A helical surface that mixes hydrocarbon with polar groups poses a double problem: a binder must cover the nonpolar side chains while leaving the amides and charges either solvated or paired. The target here, a DUF4351 domain-containing protein from Dictyobacter, presents such a surface.

Target sequence: MPDNNYDELRNTWIYQEIQQHIQTQLQQQDREKQYQALYIIVQARFPRLLALVEQKATTTHNARQLQTLVIHVASARTEKEARRQLLDAASPS

The starting binder, a 76-residue miniprotein: MKLKLKKVLSKKEKKELLKSLKKDIRKNAEEYISSASSSSGKKKSGKKKGLTKKQKKALRKIVNSALKAIDDILED

Predicted complex (target, then binder):
């Protein structure tokens, strides 16, 4: 019984499936909207991470990746969790 | 030094953007969850499986937490 994989589900498989679906719903101009939303949310919730948003997480992402990141950062319970999400999303290659 | 907010958004514009974001998140998440539930265990070679009950619960919790956090910002 792979029930002990619950935390892995939160950070891997489920998030990847959401990413793919969200991509089909978003267009190029939504990218700027998602970036602005991420900026506002990070500024309000985790202001020490704002530099990370400006430099790394957002310059190479499409709208799908940004909205997924917005969901993860907005749902994060701690700054440490939010930082991990921003760093993990920045460079999947 | 790059890609700051080029346009300073007014308080009203920030609120409208976040309200629009909430609507998009709800729609996209529910469409995904509903679609994945219906497609569970399809005829394909099982490459893509549907969401389990635990996975749907986790997705809904994440989405609801995000929406609540956005609501908290909107109240501010």
């Amino acid at each position: 019984m792979p029930d002990n994989n619950y935390d892995e589900l939160r950070n891997t498989w489920i998030y990847q499936e959401i990413q793919q679906h969200i991509q089909t719903q978003l267009q190029q101009q939504d990218r700027e909207k998602q970036y602005q939303a991420l900026y506002i949310i990070v500024q309000a919730r985790f202001p020490r991470l704002l530099a990370l948003v400006e430099q790394k997480a957002t310059t190479t992402h499409n709208a799908r990746q940004l909205q997924t990141l917005v969901i993860h950062v907005a749902s994060a319970r701690t700054e440490k969790e939010a930082r991990r999400q921003l760093l993990d999303a920045a460079s999947p290659s | 030094m790059k890609l700051k907010l080029k346009k300073v958004l007014s308080k009203k514009e920030k609120k409208e953007l976040l309200k629009s974001l909430k609507k998009d998140i709800r729609k996209n998440a529910e469409e995904y969850i509903s679609s994945a539930s219906s497609s569970s265990g399809k005829k394909k070679s099982g490459k893509k499986k549907g969401l389990t009950k635990k996975q749907k619960k986790a997705l809904r919790k994440i989405v609801n937490s995000a929406l609540k956090a956005i609501d908290d910002i909107l109240e501010d």

The binder contacts the target mainly through two helices. All structures and changes in binding described here are computational predictions, with no experimental confirmation. Each variant is compared with the reference, the best design up to that point. Mutations are always in the binder, and target residues are identified as such.

The first variant combines E31R and L51M, and is predicted to be advantageous. In helix 1, E31 hydrogen-bonds to target Q25, which the arginine only grazes. Loop residue L51 packs on target W13, whereas the methionine finds no steady partner. These weakened contacts do not explain the gain, but both mutations enter the reference.

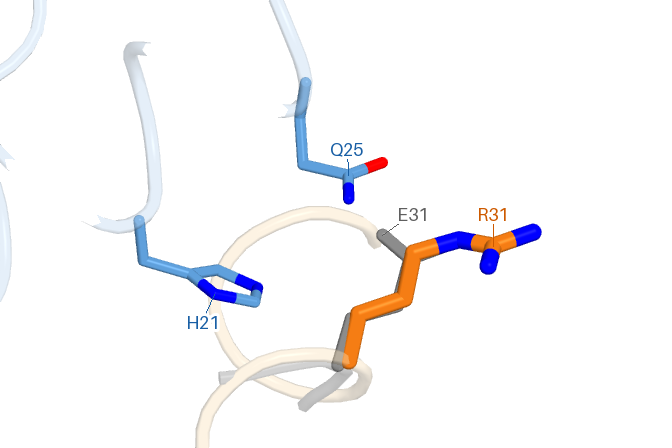
E31R near target H21 and Q25, with the old side chain gray, the new one orange and target residues blue. These views use one predicted model apiece and draw its polar contacts as dashes; the discussion ignores those that don't recur across predictions.

L17Q with L59F is expected to hurt. L17, in helix 1, lies against target K33, Q36 and A37; glutamine trades this packing for a hydrogen bond to Q36. In helix 2, F59 loses the leucine's faint contact with target I14. An exposed hydrogen bond competes with water and may be poor compensation for nonpolar packing.

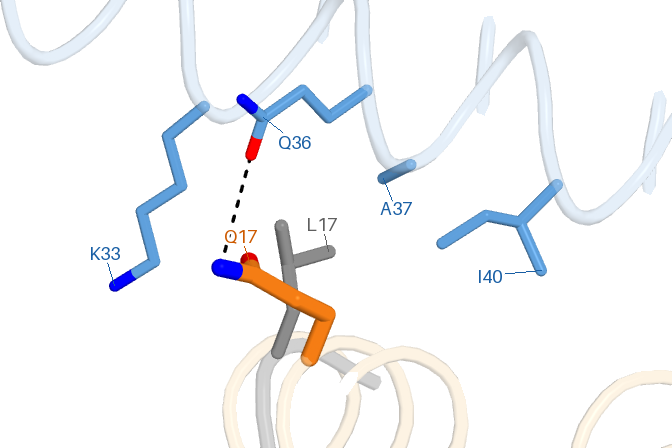
L17Q with target K33, Q36, A37 and I40.

Introducing L3F and K6P into the N-terminal loop is predicted to be advantageous. Neither original residue holds a steady contact, but F3 packs on target T58 and P6 brushes target Q36. The ring adds contact surface and proline may stiffen the loop, although their contributions cannot be separated. Both are retained, despite the loss of a salt bridge between binder D24 and target K33.

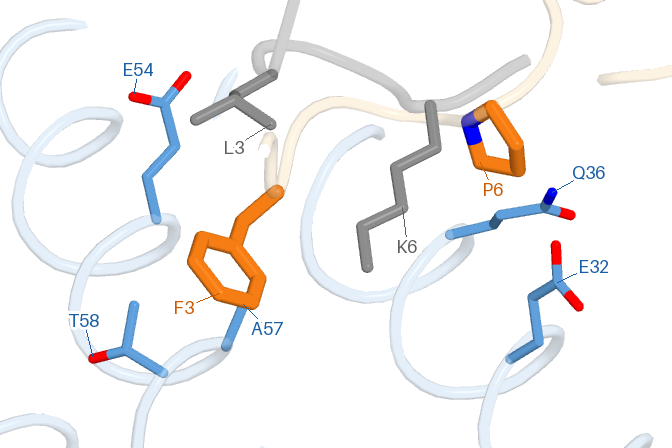
L3F and K6P with target E32, Q36, E54, A57 and T58.

The pair F3E and L18M is predicted to be damaging. Glutamate replaces the ring's packing on target T58 with a salt bridge to target R31. In helix 1, M18 keeps the leucine's contacts with target I40 and I41 and adds A37. Desolvating a charge or ordering a flexible methionine could outweigh these additions.

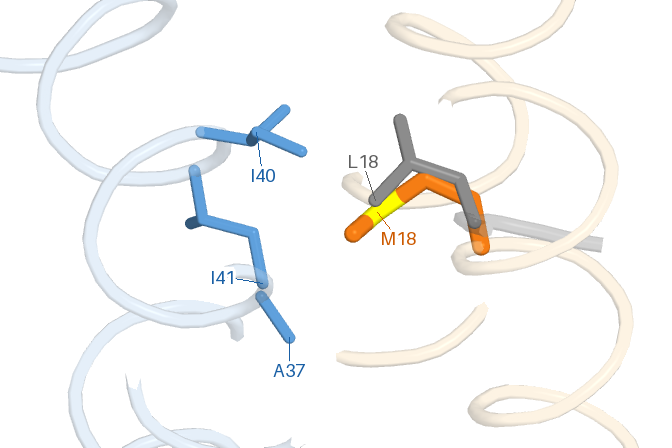
L18M with target A37, I40 and I41.

F3Y and Q55H together are predicted to be tolerated, with no clear change. Y3 no longer rests on target T58, and helix 2 position 55 shifts from target W13 to R10 and I14, while binder I62 leaves R10. These outlying contacts seem exchangeable, and the reference stands.

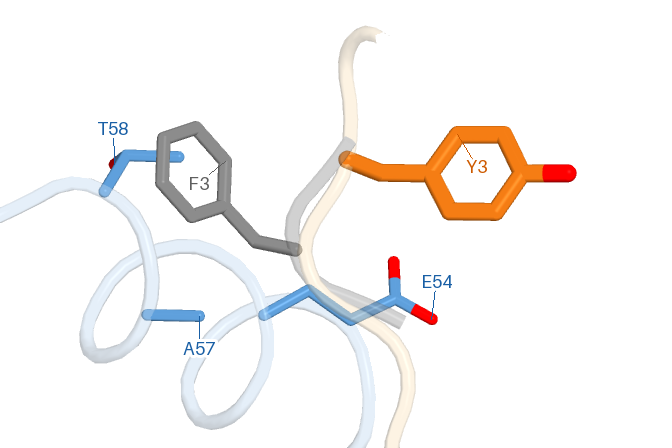
F3Y with target E54, A57 and T58.

For L5I with R31H, the predicted effect is neutral. Loop residue L5 only skims target Y35 and Y39, whereas isoleucine packs on target Y39 and E54. Unlike the arginine, H31 settles against target H21 and Q25, hydrogen-bonding to the latter. The D24 salt bridge returns, but binder L59 and I62 lose packing, perhaps cancelling the gains. Neither mutation is kept.

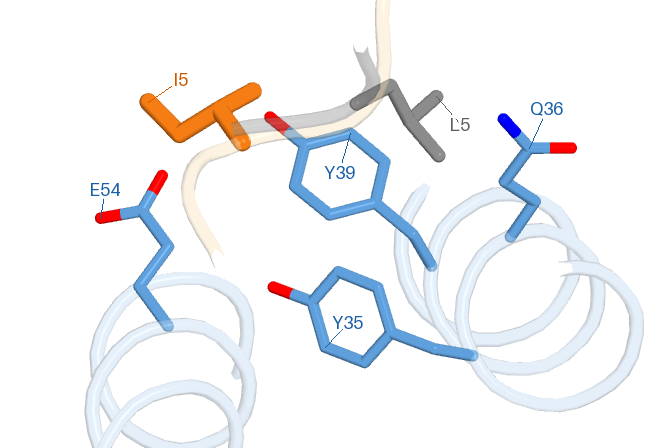
L5I with target Y35, Q36, Y39 and E54.

Pairing L5I with I70V is predicted to be tolerated, without improving on the reference. This time I5 has no steady contact, so its earlier packing looks unreliable. In helix 2, removing a methylene from I70 loosens its hold on target I41. The D24 salt bridge reappears and may offset this.

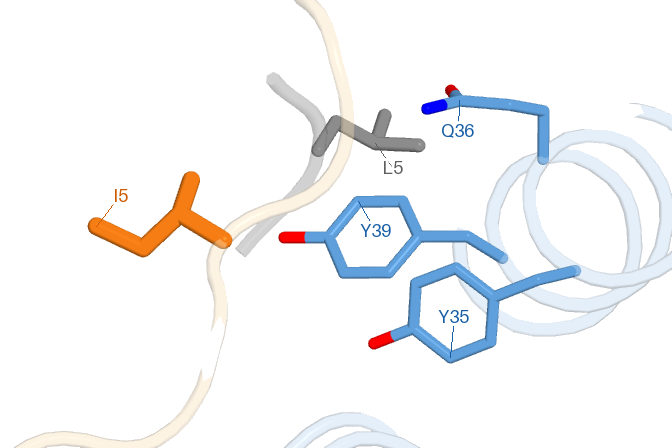
L5I with target Y35, Q36 and Y39.

The triple mutation L18Y, R31W and L59F is expected to hurt severely, and the complex can no longer be modelled with confidence. In the reference, L18 packs on target I40 and I41, L59 meets target W13 and I14, and R31 is free. Tyrosine may be too bulky and polar for the isoleucine patch, but any of the new rings could be responsible.

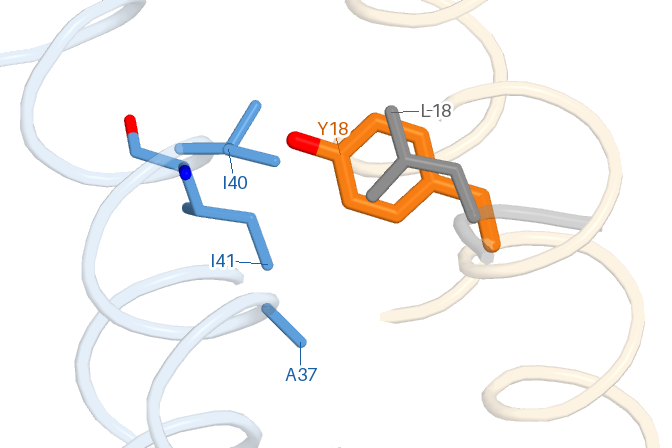
L18Y with target A37, I40 and I41.

Combining F3V, L5I and A69Y is predicted to be highly damaging, leaving the binder's placement uncertain. L5I has appeared in tolerated variants, and valine shrinks the side chain that reaches target T58. Suspicion falls mainly on helix 2, where the methyl of A69 sits against target R45 and A74, probably with little room for a ring.

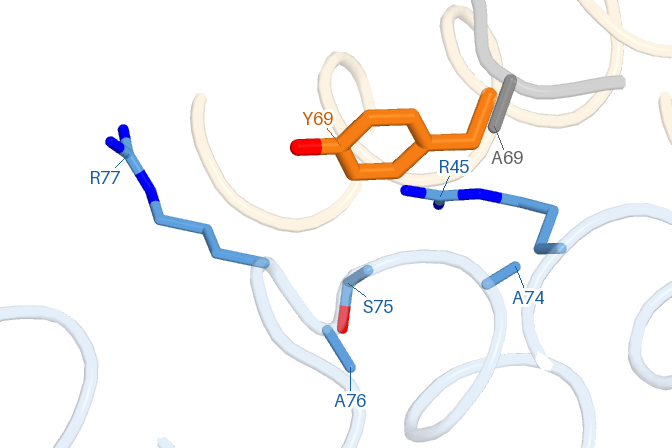
A69Y with target R45, A74, S75, A76 and R77.

Three helix 1 mutations, L21K, D24E and N28D, are together expected to hurt. K21 preserves the leucine's packing on target A37 and V70 and adds a hydrogen bond to target Q34. E24, like the aspartate, makes only glancing contacts, and D28 still packs on target I22 and hydrogen-bonds to Q67. With so little lost, the cost may lie in bringing charge into the interface, particularly at position 21.

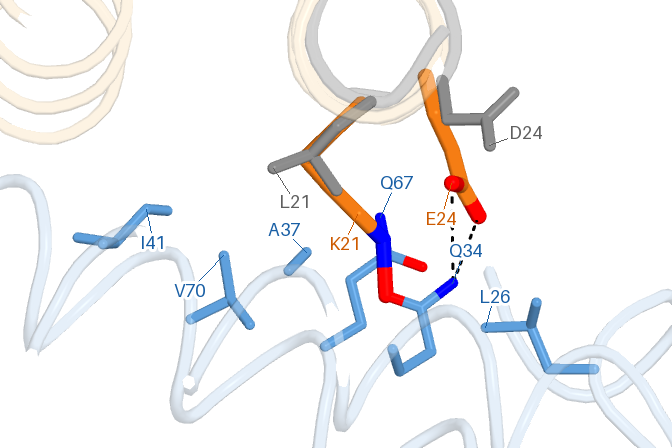
L21K and D24E with target L26, Q34, A37, I41, Q67 and V70.

A large loss in binding is predicted for F3Y with D24G. Y3 merely brushes target E54, A57 and T58, and glycine gives up the aspartate's light contact with target Q34. Binder Y32 also leaves target H21, while M51 and Q55 leave target W13. Since F3Y was tolerated alongside Q55H, the likelier cause is glycine, whose flexibility tends to destabilize helices.

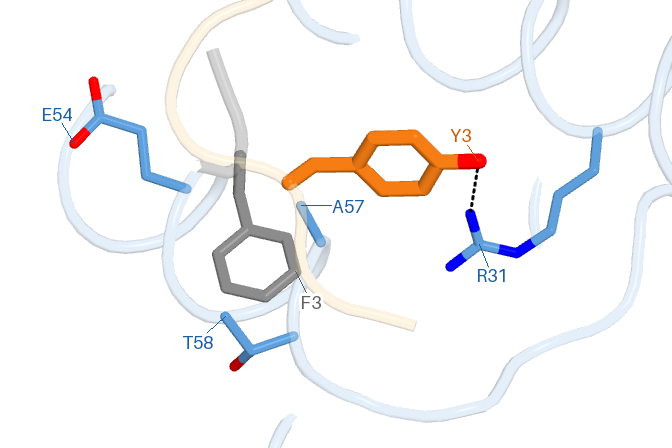
F3Y with target R31, E54, A57 and T58.

K14Y, L17S and A69W are predicted to be strongly damaging as a set, and yield no reliable binding geometry. They replace helix 1 residue K14, which packs on target I40, cut back the side chain covering target K33, Q36 and A37, and again put a ring at position 69. Lost packing and crowding are both plausible.

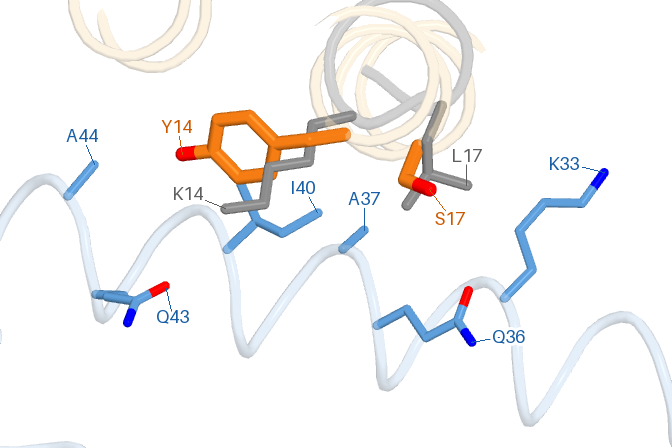
K14Y and L17S, with the variant laid onto the earlier design's pose, beside target K33, Q36, A37, I40, Q43 and A44.

The combination K4I, L21V and D24Q is expected to help. Loop position 4, previously unengaged, now packs on target A57. The shorter V21 exchanges target V70 for K33 while keeping A37, and Q24 turns a glancing contact with target Q34 into a hydrogen bond, a role suited to a neutral amide. Binder L18 takes over from L17 on target A37, and L59 and I62 lose their packing. Helix 1 appears to reseat slightly. All three mutations pass into the reference.

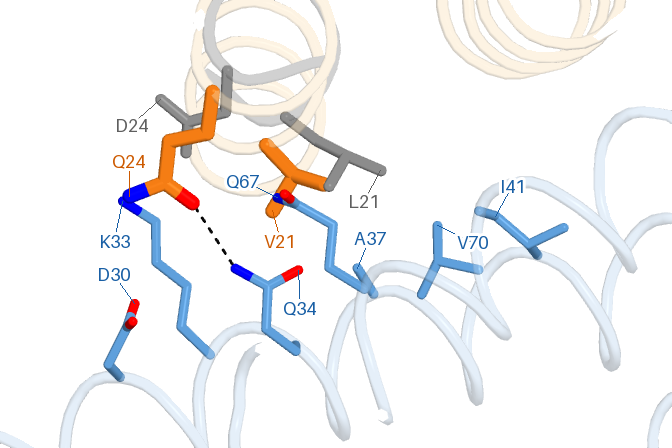
L21V and D24Q with target D30, K33, Q34, A37, I41, Q67 and V70.

F3Y with the reversion V21L is predicted to be damaging. Y3 hydrogen-bonds to target E54, where phenylalanine only grazed T58, and L21 returns from target K33 to V70. Binder L17 regains target A37 and L59 regains target I14, but L18 loses A37 and S20 loses its hydrogen bond to target K33. This suggests that valine seats the helix better, though the tyrosine may contribute.

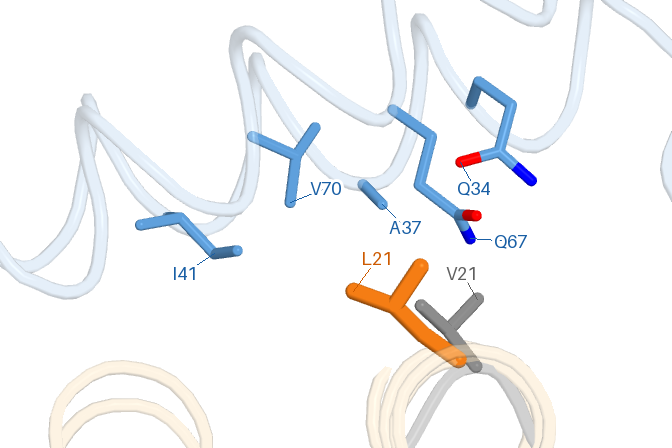
V21L, with the old binder laid onto the new pose, beside target Q34, A37, I41, Q67 and V70.

Making F3M, P6S and A66I together is expected to hurt badly, with no dependable model of the complex. Serine removes the proline that now packs on target Y39, and methionine replaces a ring only lightly engaged with target T58. In helix 2, A66 nestles against target I71 and A74, where a branched side chain could force the helices apart.

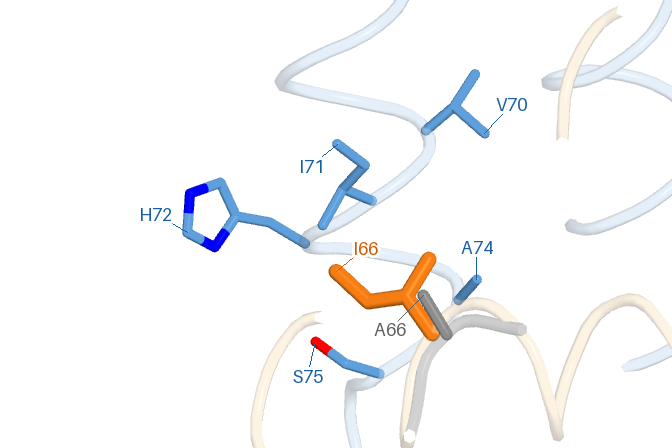
A66I, with the variant laid onto the earlier design's pose, beside target V70, I71, H72, A74 and S75.

L9M with L17V is predicted to be advantageous. In the loop, M9 packs on target Q36 and I40, which leucine scarcely reached. V17 gives up target K33, keeps Q36 and gains A37 and I40. Nearby, binder P6 packs on target Q36, S20 packs on target K33, and K14 hydrogen-bonds to target Q43. A longer loop side chain and a shorter helical one apparently allow a closer fit, and both join the reference.

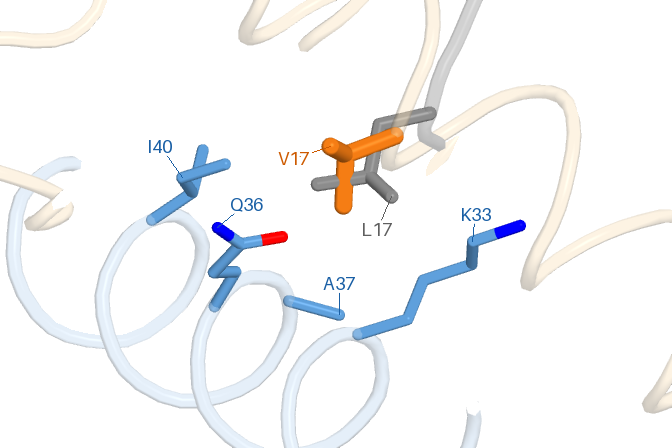
L17V with target K33, Q36, A37 and I40.

F3Y and V17W are jointly predicted to be very damaging, and no convincing bound arrangement emerges. In this reference, F3 packs on target E32 and Y35, while V17 fits against target Q36, A37 and I40. The added hydroxyl might disturb the loop, but an indole in the space filled by valine is the more obvious difficulty.

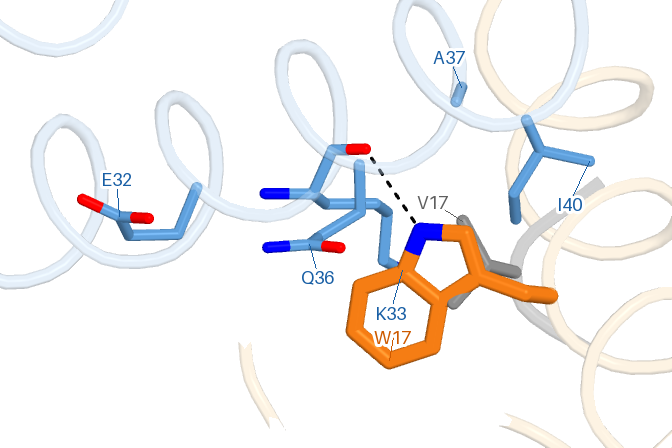
V17W with target E32, K33, Q36, A37 and I40.

Little change in binding is expected from I33L with K43G. Neither helix 1 position 33 nor loop position 43 contacts the target steadily, before or after mutation, which probably explains the indifference. The reference is unchanged.

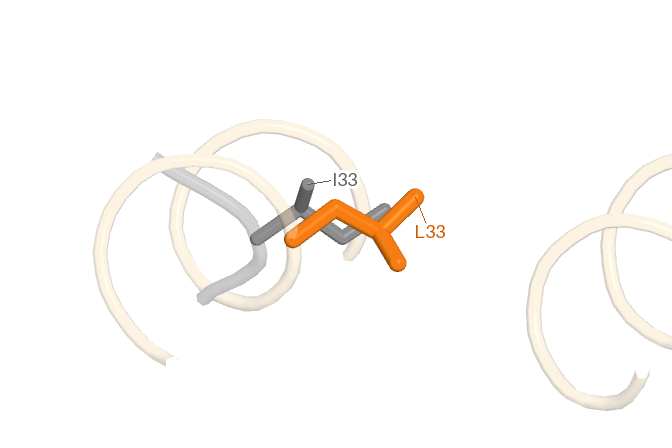
I33L, with no target residue close enough to be drawn.

F3L with I73Q is expected to hurt greatly, leaving the mode of binding unresolved. Leucine removes the ring that lies on target E32 and Y35. In helix 2, I73 covers target I41, A44 and R45, and an amide there would probably shed water with little in return. Either mutation could contribute.

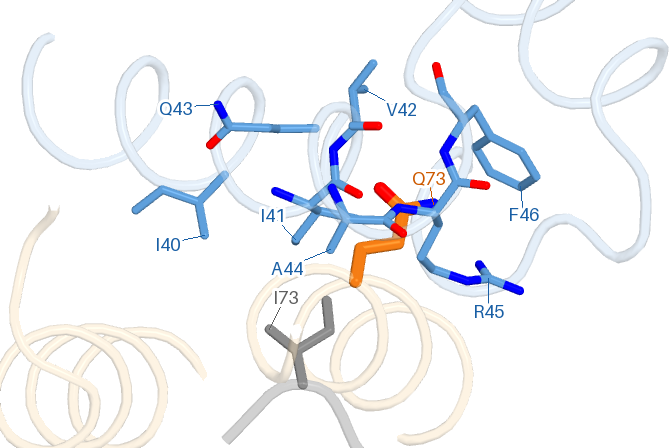
I73Q, with the variant laid onto the earlier design's pose, beside target I40, I41, A44 and R45.

The best design therefore carries L3F, K4I, K6P, L9M, L17V, L21V, D24Q, E31R and L51M. Its interface is modelled with confidence, and it is predicted to bind far better than the starting design.

Final sequence: MKFILPKVMSKKEKKEVLKSVKKQIRKNAERYISSASSSSGKKKSGKKKGMTKKQKKALRKIVNSALKAIDDILED

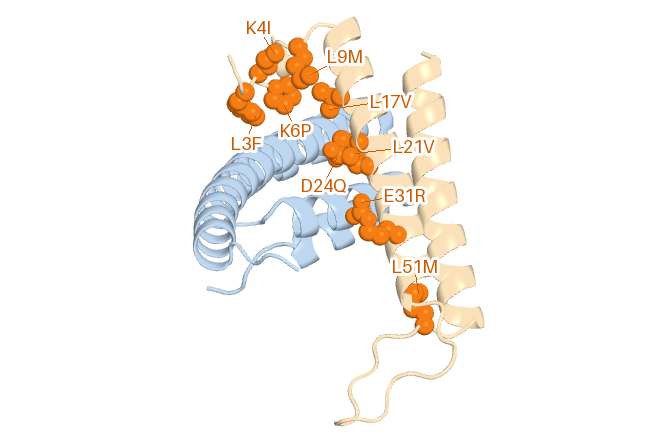
The whole final complex, with the target pale blue, the binder pale orange and side chains that differ from the start as orange spheres.

Because the mutations came in groups, the preferences at individual positions remain inferences. The predictions favor close nonpolar packing over target A37, I40, I41 and I71, supplied by compact valines at binder positions 17 and 21, together with L18, I25, I70 and I73. They favor alanines at 66 and 69, where helix 2 approaches target A74. In the N-terminal loop, F3, P6 and M9 extend the packing across target Y35, Q36, Y39 and I40, and the backbone of I4 hydrogen-bonds to Q36. Polar binder residues line the rim: K14 pairs with target Q43, S20 with target K33, Q24 with target Q34 and N28 with target Q67.

The same predictions argue against aromatic bulk at binder positions 17, 18 and 69, a larger side chain at 66, polar or charged groups at 17, 21 and 73, and glycine at 24. They favor hydrogen bonds that supplement a snug nonpolar core over those gained at its expense.